# Reading a Nanobody Interface, Edit by Edit

Target, a GIY-YIG domain-containing protein from Pseudomonadota: MAWFVYLIECTDGSVYTGVAVDVERRYAEHAAGKGARYTRAHPPARLLARFPHPDRSSALKAEHAIKRLSASEKRALARQP
Starting binder, a 120-residue nanobody (VHH): QVQLQESGGGLVQAGGSLRLSCAASGSVDDILYTGWYRQAPGKQRELVAHSLFGGIPGYADSVKGRFTISRDNAKNTVYLQMNSLKPEDTAVYYCNAFARDSSGKYSAYWGQGTQVTVSS

Folding the sequences together gives this model.
């Protein structure tokens, strides 16, 4: 069972970074206003990307690194072909 | 400035192996994403293998089980081990990295490419 680091584009143009095992379910929680404080204030528009990791620890390390990126840098990361 | 340089390409017979290297140089201190892409004559560039920092690598279906991406962080070098090569693997191979430069900004960088030719 993989852990994922995922990126959500919000309607205001910001980009939220999170971790989950079930990204679809976690996204639905964000969309319903039950996800995170940030996404309750910044409604989600779509899932930009997800990246699989072998365990929670490695996913959290990647999440931490990605959270330092600007919204434009997160979009550039999500668009890697 | 971050610069990527591929090496390890060449001519090899079908069934053989090659190991490509991609050395990152310049003011690079954080590589978050790495990838290998290839472009054969008359075709569009396609993803071969990639991984996020600490992540599970992804591979194109045509190379799964034969190619392995890896990374040596101490050397800022990315590798592509290519086994059981086929003539259809003939292409120019490009490395790609999403990395932080000395200004603190993350960007995508591309190497110049290395030719791999697999003879039948």
């Amino acid at each position: 069972m993989a852990w994922f680091v995922y990126l959500i584009e919000c309607t205001d143009g910001s980009v939220y970074t999170g971790v989950a095992v079930d990204v679809e379910r976690r996204y639905a929680e964000h969309a319903a206003g039950k996800g995170a404080r940030y996404t309750r204030a910044h409604p989600p528009a779509r899932l930009l990307a997800r990246f699989p990791h072998p365990d929670r620890s490695s996913a959290l390390k990647a999440e931490h690194a990605i959270k330092r990126l600007s919204a434009s840098e997160k979009r550039a990361l999500a668009r890697q072909p | 400035q971050v610069q990527l340089q591929e090496s390890g390409g060449g001519l090899v017979q079908a069934g053989g192996s090659l190991r490509l290297s991609c050395a990152a140089s310049g003011s690079v201190d954080d590589i978050l994403y790495t990838g290998w892409y290839r472009q054969a004559p008359g075709k569009q560039r396609e993803l071969v293998a990639h991984s996020l920092f600490g992540g599970i690598p992804g591979y194109a279906d045509s190379v799964k089980g034969r190619f392995t991406i890896s990374r040596d962080n101490a050397k800022n070098t990315v590798y592509l081990q290519m086994n059981s090569l086929k003539p259809e693997d003939t292409a120019v191979y490009y490395c790609n990295a999403f990395a932080r430069d000395s200004s603190g900004k993350y960007s995508a960088y591309w190497g110049q490419g290395t030719q791999v030719t697999v003879s039948s």

## The site and the starting interface

GIY-YIG domains are best known from DNA-cutting enzymes. Every structure and every outcome below comes from computer prediction; nothing here has been measured at the bench. Residues are numbered sequentially along each chain, so the nanobody numbers follow no antibody scheme.

The target's site combines strand residues F51, P52 and H53 with helix residues A62, I66, R68, E73, A76, L77 and Q80, and with P54 and L69 in loops. Much of it is greasy, with charge at R68 and E73.

In the starting model, all three of the binder's variable loops take part. In CDR1, D30 forms a salt bridge with the target's R68, L32 rests on L69, and Y33 covers L77 and Q80. In CDR2, L52 sits among F51, H53, I66 and L77, F53 lies against K61 and A62, G55 makes a backbone hydrogen bond to H53, and I56 pairs backbone to backbone with P52. In CDR3, N96 hydrogen-bonds to Q80, while F98 and Y106 cover the helix residues around E73.

Each candidate is compared with the reference, the best design so far. The starting binder is the first reference.

## Candidate 1: I56F

I56, in CDR2, touches the target's P52, H53 and P54, besides its backbone pairing with P52. The edit swaps a branched aliphatic side chain for a larger aromatic one.

Predicted binding is reduced, and the reference stays. F56 keeps every contact that I56 had, but elsewhere Y33 and N96 both lose Q80. The bulkier ring may carry a cost away from its own position, though the contacts don't show how.

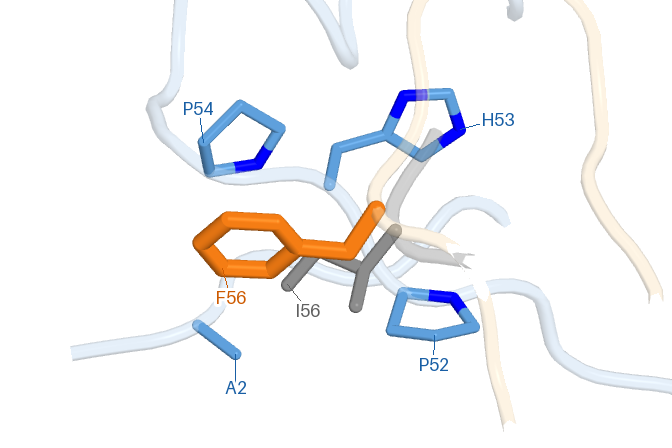
Close-up of I56F beside the target's A2, P52, H53 and P54, with the old side chain in gray, the new one in orange and the target in blue. Only one of the repeated predictions is pictured each time, with dashes for its possible hydrogen bonds; the text counts only contacts that most of the models share.

## Candidate 2: D30E and Y106A

D30, in CDR1, holds the salt bridge with R68. Y106, in CDR3, covers L69 and E73, and its backbone hydrogen-bonds to E73. One edit lengthens an acidic side chain; the other cuts a large aromatic down to a methyl group.

Predicted binding is improved, and this candidate becomes the reference. The gain comes despite lost contacts: E30 only grazes A65 in this model, and A106 gives up L69 while keeping its backbone bond to E73. R100 now hydrogen-bonds to the backbone of A65. Removing the bulky ring may give neighboring residues room, but the pair alone can't say which edit matters.

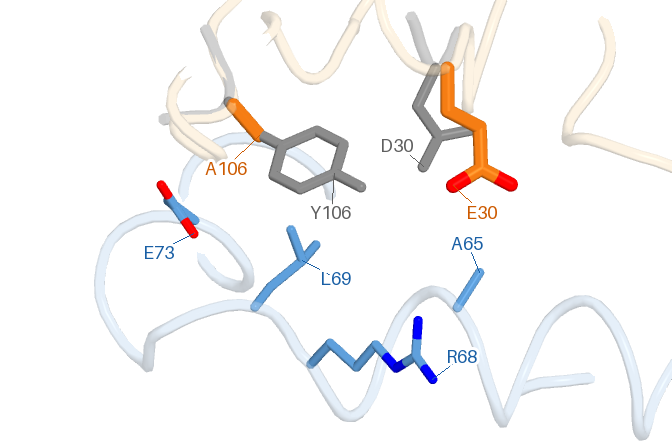
Close-up of D30E and Y106A with the target's A65, R68, L69 and E73.

## Candidate 3: I56V and R100Q

I56 still has its contacts with P52, H53 and P54. R100, in CDR3, has its side-chain hydrogen bond to the backbone of A65. Valine is a slightly smaller aliphatic; glutamine is polar but uncharged.

Predicted binding is reduced, so the reference is unchanged. V56 reproduces all of I56's contacts, whereas Q100 trades the bond at A65 for packing against L69. That lost bond is one plausible reason, but the two edits are not separated here.

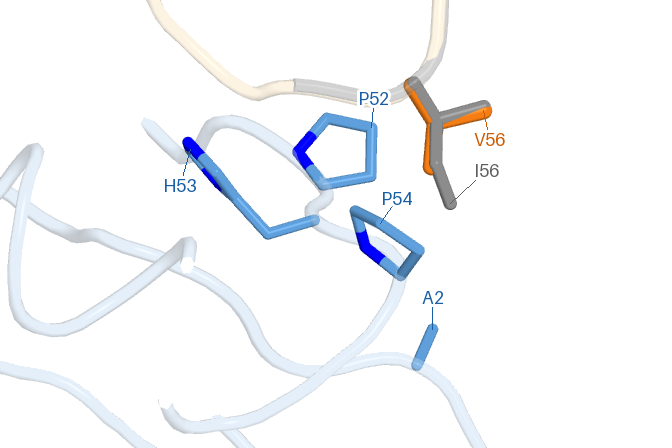
Close-up of I56V with the target's A2, P52, H53 and P54.

## Candidate 4: I56T and F98I

I56 is edited again, this time to a smaller, partly polar residue. F98, in CDR3, lies across E73, A76, L77 and Q80, and becomes a non-aromatic isoleucine.

Predicted binding is strongly reduced, and the reference stays. The model no longer settles on a reliable placement for the binder, so there are no new contacts to interpret. Both edits trim greasy surface, which may weaken the binder's hold, but their shares are unknown.

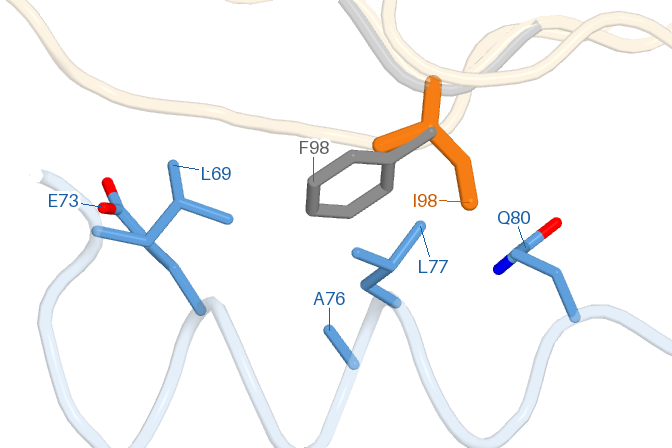
Close-up of F98I, with the variant laid onto the earlier design's pose, beside the target's L69, E73, A76, L77 and Q80.

## Candidate 5: G104S

G104, in CDR3, comes only loosely near E73. Serine adds a small polar side chain.

Predicted binding is unchanged, and the reference is kept. S104 lies loosely near R68 and E73 and forms no firm contact with either, which fits the lack of effect.

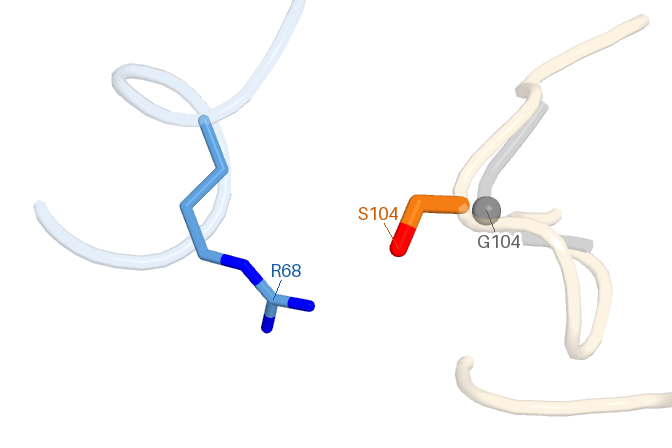
Close-up of G104S with the target's R68.

## Candidate 6: G58Q and G104S

G104S returns, now with a partner. G58, near the end of CDR2, has no lasting contact with the target, and glutamine gives it a long polar side chain.

Predicted binding is improved, and this candidate is the new reference. Q58 now lies against P52. Elsewhere Y33 gains F51, L52 gains V5 and F98 gains L69. Since G104S alone changes nothing, the gain points to G58Q, probably because a longer side chain reaches a surface that glycine cannot.

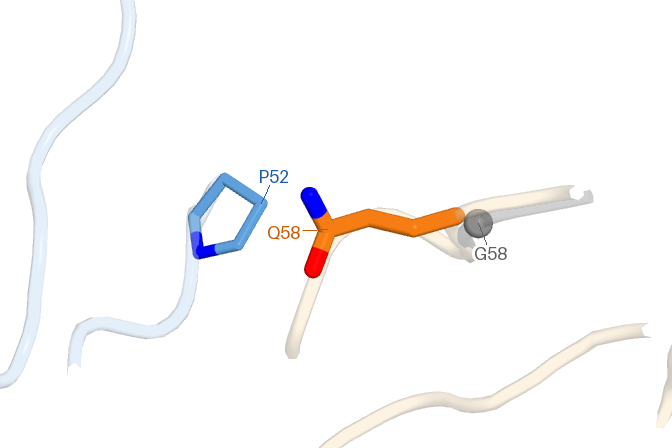
Close-up of G58Q with the target's P52.

## Candidate 7: L52I and R100G

L52, in CDR2, now touches V5, F51, H53, I66 and L77. R100 bonds to the backbone of A65 but also sits near the like-charged R68. Isoleucine keeps the greasy character of L52 in another shape; glycine removes the side chain of R100 altogether.

Predicted binding is reduced, and the reference stands. I52 retains only F51 and H53, and G100 has no lasting contact. Y33 also loses F51 and L77. The branched side chain may fill this pocket less well than leucine, though the loss of R100 could contribute too.

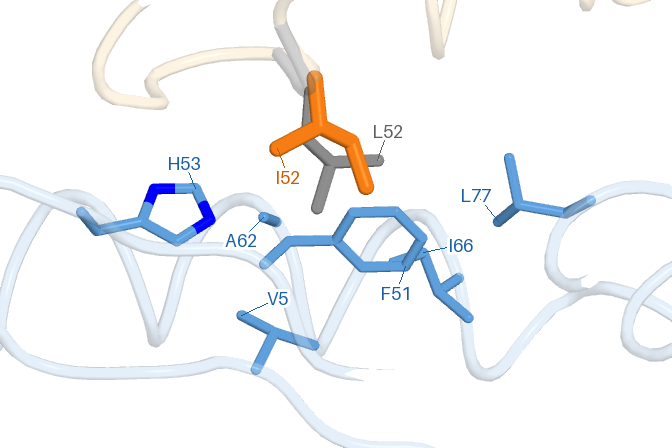
Close-up of L52I with the target's V5, F51, H53, A62, I66 and L77.

## Candidate 8: L52F and G54N

The same L52 becomes a larger aromatic. Its CDR2 neighbor G54, whose backbone hydrogen-bonds to the target's H53, becomes a polar asparagine.

Predicted binding is reduced, so the reference remains. F52 gains A62 but loses V5 and H53. N54 bonds to H53 through its side chain and also touches S58. New contacts, then, don't guarantee a better prediction; the aromatic ring may simply be too large for leucine's place, but G54N is a possible contributor.

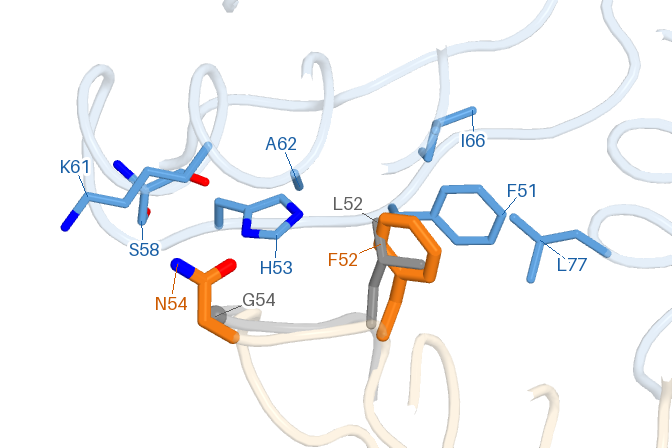
Close-up of L52F and G54N with the target's F51, H53, S58, K61, A62, I66 and L77.

## Candidate 9: G55P and I56N

G55, in CDR2, makes a backbone hydrogen bond to H53, and I56 beside it has its backbone pairing with P52. The edits bring in a rigid proline and a polar asparagine.

Predicted binding is strongly reduced, and the reference is kept. P55 loses the bond to H53. N56 replaces the backbone pairing with side-chain hydrogen bonds to H53 and to the backbone of P52. A stiffer, more polar loop probably suits this strand poorly, but the two effects can't be divided.

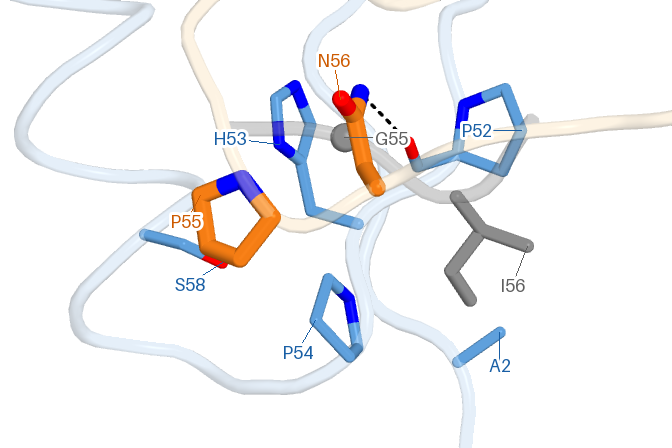
Close-up of G55P and I56N with the target's A2, P52, H53, P54 and S58.

## Candidate 10: A106Y

A106 touches E73 and hydrogen-bonds to it through its backbone. This edit restores the tyrosine of the starting binder, now in the newer background.

Predicted binding is reduced, and the reference keeps its alanine. Y106 regains L69 and retains E73, yet L52 loses V5 and R100 loses its bond to A65. The likely reason is bulk: the ring adds a contact of its own while its neighbors lose theirs. This isolates position 106 and suggests that alanine contributed to the earlier gain.

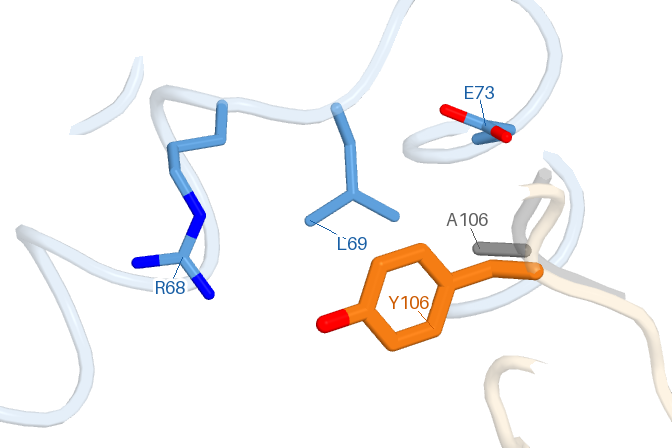
Close-up of A106Y with the target's R68, L69 and E73.

## Candidate 11: F53M

F53, in CDR2, lies against the target's A62. Methionine is also nonpolar, but it is flexible rather than a flat ring.

Predicted binding is improved, and F53M enters the reference. M53 touches both A62 and A65, and its backbone hydrogen-bonds to the target's H53, a bond that G54 gives up. Y33 and H50 now reach P81. A flexible greasy side chain probably fits well against these small alanines.

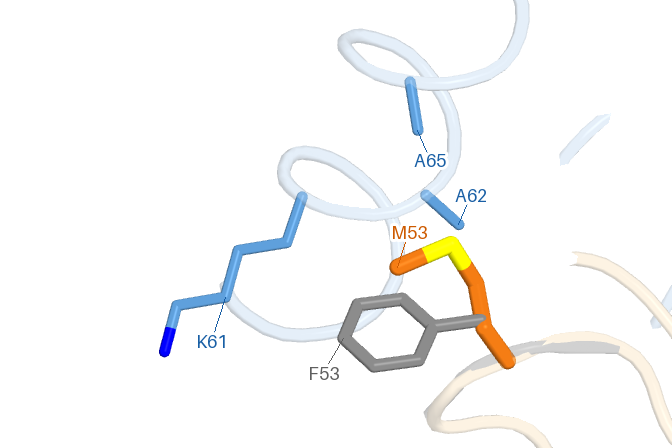
Close-up of F53M with the target's K61, A62 and A65.

## Candidate 12: L52D and S104G

L52 still sits among V5, F51, H53, I66 and L77, and here it becomes a charged aspartate. S104, loosely near R68 and E73, returns to glycine.

Predicted binding is strongly reduced, and the reference stays. D52 hydrogen-bonds to H53 but loses V5, I66 and L77. Position 104 was neutral when edited alone, so L52D is the likelier cause: a charge is costly in greasy surroundings.

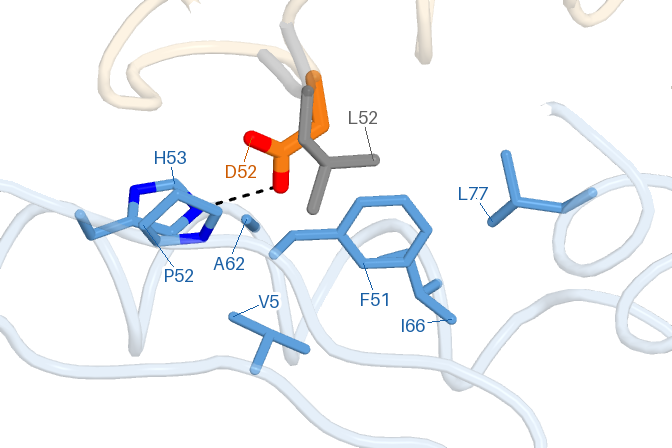
Close-up of L52D with the target's V5, F51, P52, H53, A62, I66 and L77.

## Candidate 13: K105R

K105, in CDR3, passes loosely by the target's E73. Arginine keeps the positive charge.

Predicted binding is unchanged, and the reference is retained. R105 is as loosely placed near E73 as lysine was, so a like-for-like swap at the margin has little to alter.

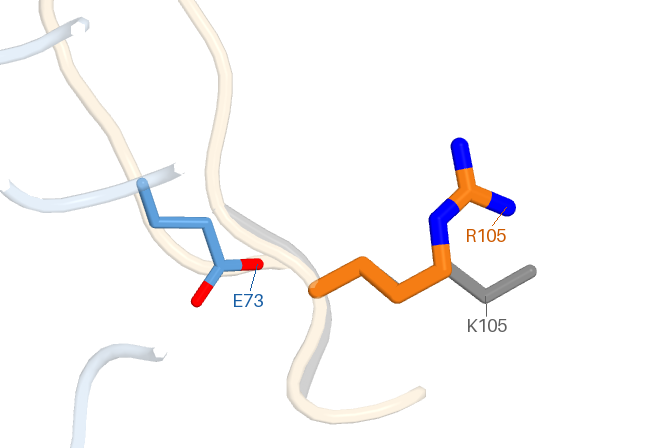
Close-up of K105R with the target's E73.

## Candidate 14: Y33F and R100Y

Y33, in CDR1, touches F51, L77, Q80 and P81; phenylalanine removes only its hydroxyl. R100 bonds to the backbone of A65 and lies against R68, and it becomes an uncharged aromatic.

Predicted binding is unchanged, so the reference carries on. F33 loses only P81. Y100 bonds to the backbone of A65 and L69 and touches both R68 and L69. The aromatic character at 33 survives, and tyrosine seems able to replace arginine's contacts.

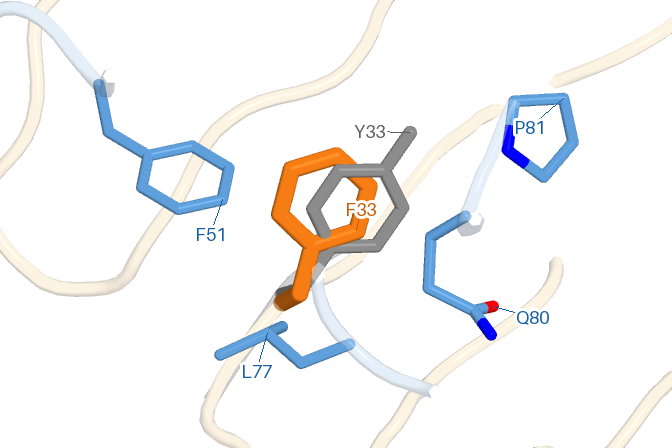
Close-up of Y33F with the target's F51, L77, Q80 and P81.

## Candidate 15: Y33F and L52P

Y33F appears again, this time beside an edit that turns L52, with its five target contacts, into proline.

Predicted binding is strongly reduced, and the reference stands. F33 again loses only P81, but P52 keeps just F51. Because Y33F was tolerated in the previous candidate, L52P is the more likely culprit: proline is smaller and more rigid than leucine.

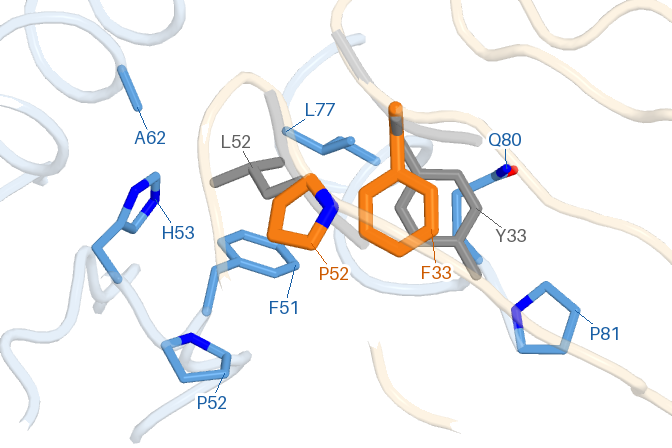
Close-up of Y33F and L52P with the target's F51, P52, H53, A62, L77, Q80 and P81.

## Candidate 16: Y33H and F98P

Y33 becomes histidine, a smaller and more polar ring. F98, which covers E73, A76, L77 and Q80, becomes proline.

Predicted binding is strongly reduced, and the reference is unchanged. H33 keeps only F51, P98 keeps only L77, and the salt bridge between E30 and R68, present in the reference, disappears. Losing the broad aromatic surface at 98 is a plausible reason, though this pair doesn't separate the edits.

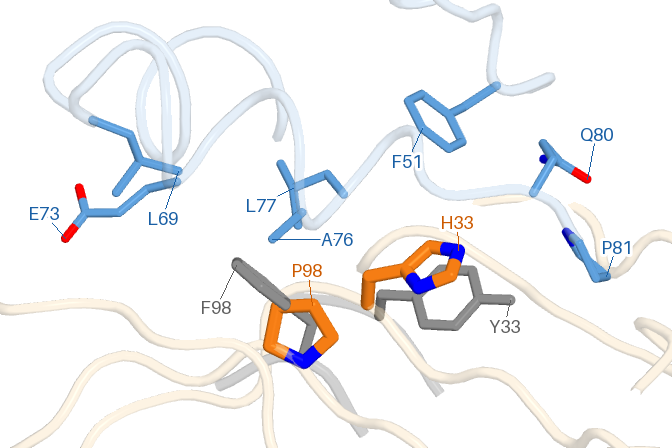
Close-up of Y33H and F98P with the target's F51, L69, E73, A76, L77, Q80 and P81.

## Candidate 17: G54Q and F98I

G54 skims H53, P54 and S58, and glutamine gives it a long polar side chain. F98 becomes isoleucine, as it did once before.

Predicted binding is reduced, and the reference holds. Q54 finds no firm contact. I98 keeps A76 and L77 but loses E73 and Q80, and the E30 salt bridge is again lost. Isoleucine is greasy but lacks the broad ring, which may be why it covers less of the helix.

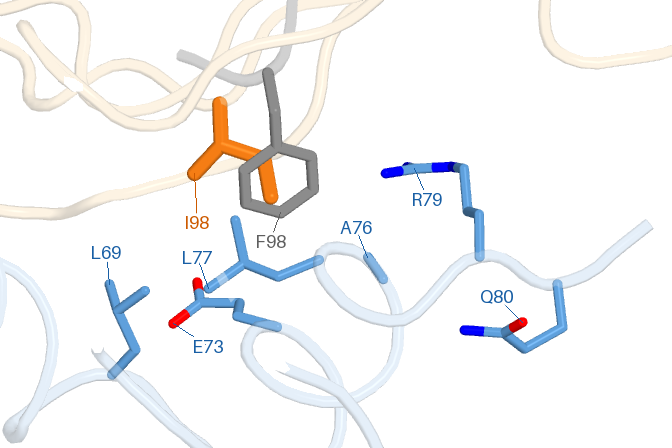
Close-up of F98I with the target's L69, E73, A76, L77, R79 and Q80.

## Candidate 18: L32Q and Y33H

L32, in CDR1, rests on L69 and becomes polar glutamine. Y33H returns with this new partner.

Predicted binding is unchanged, and the reference remains as it was. Q32 still touches L69, and H33 keeps F51, L77 and Q80, losing only P81. R100 does lose its contacts with A65 and R68. The surviving contacts at 32 and 33 may explain the tolerance.

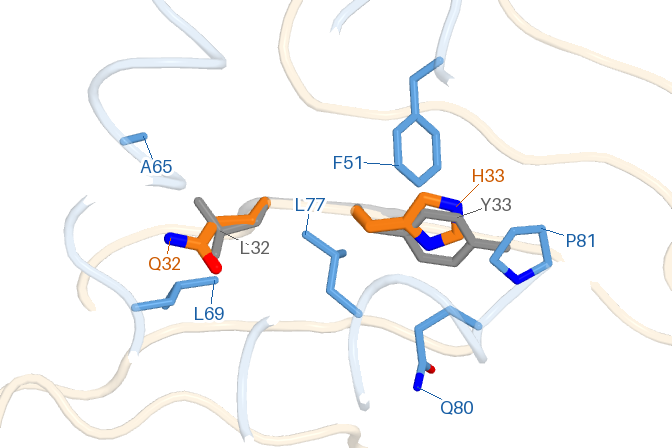
Close-up of L32Q and Y33H with the target's F51, A65, L69, L77, Q80 and P81.

## The final design

The last reference is the overall best. It carries D30E, F53M, G58Q, G104S and Y106A, and its predicted binding is greatly improved over the starting binder.

Final binder: QVQLQESGGGLVQAGGSLRLSCAASGSVDEILYTGWYRQAPGKQRELVAHSLMGGIPQYADSVKGRFTISRDNAKNTVYLQMNSLKPEDTAVYYCNAFARDSSSKASAYWGQGTQVTVSS

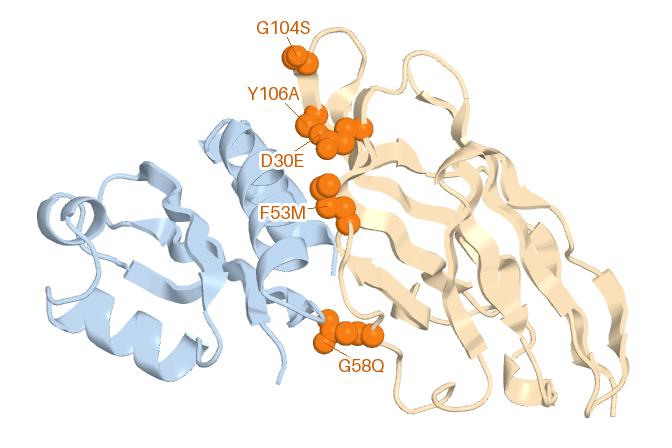
The whole final complex, with the target in pale blue, the binder in pale orange and the side chains that differ from the start shown as orange spheres.

## What this target wants from a binder

The predictions favor a greasy center with precise shapes. Position 52 wants leucine, set among V5, F51, H53, I66 and L77. Isoleucine, phenylalanine, aspartate and proline all accompany losses there, with aspartate and proline the most severe. Each came with a second edit, but the pattern is consistent. Position 98 appears to want phenylalanine across E73, A76, L77 and Q80; isoleucine and proline both fare worse, again in paired edits.

Along the target's strand, position 56 favors isoleucine. Phenylalanine alone reduces predicted binding, and valine, threonine and asparagine do no better in pairs. G55 is best left alone, although its proline edit was never tested by itself. Nearby, methionine at 53 suits A62 and A65, and glutamine at 58 usefully reaches P52.

At 106, small is better: alanine keeps the backbone bond to E73, and tyrosine's extra contact doesn't pay. Glutamate at 30 can pair with R68 in the final model, but its own contribution was never isolated.

Other positions are more forgiving. Position 33 accepts phenylalanine or histidine in some pairings, 32 tolerates glutamine in one, and 104 and 105 barely matter for the edits tried. Position 100 is less certain: tyrosine is tolerated, while glutamine and glycine appear only in weaker pairs.

The predictions therefore advise against placing charge or proline in the greasy center, trimming F98, or adding bulk merely to gain a contact. A new contact helps only if the neighboring ones survive it.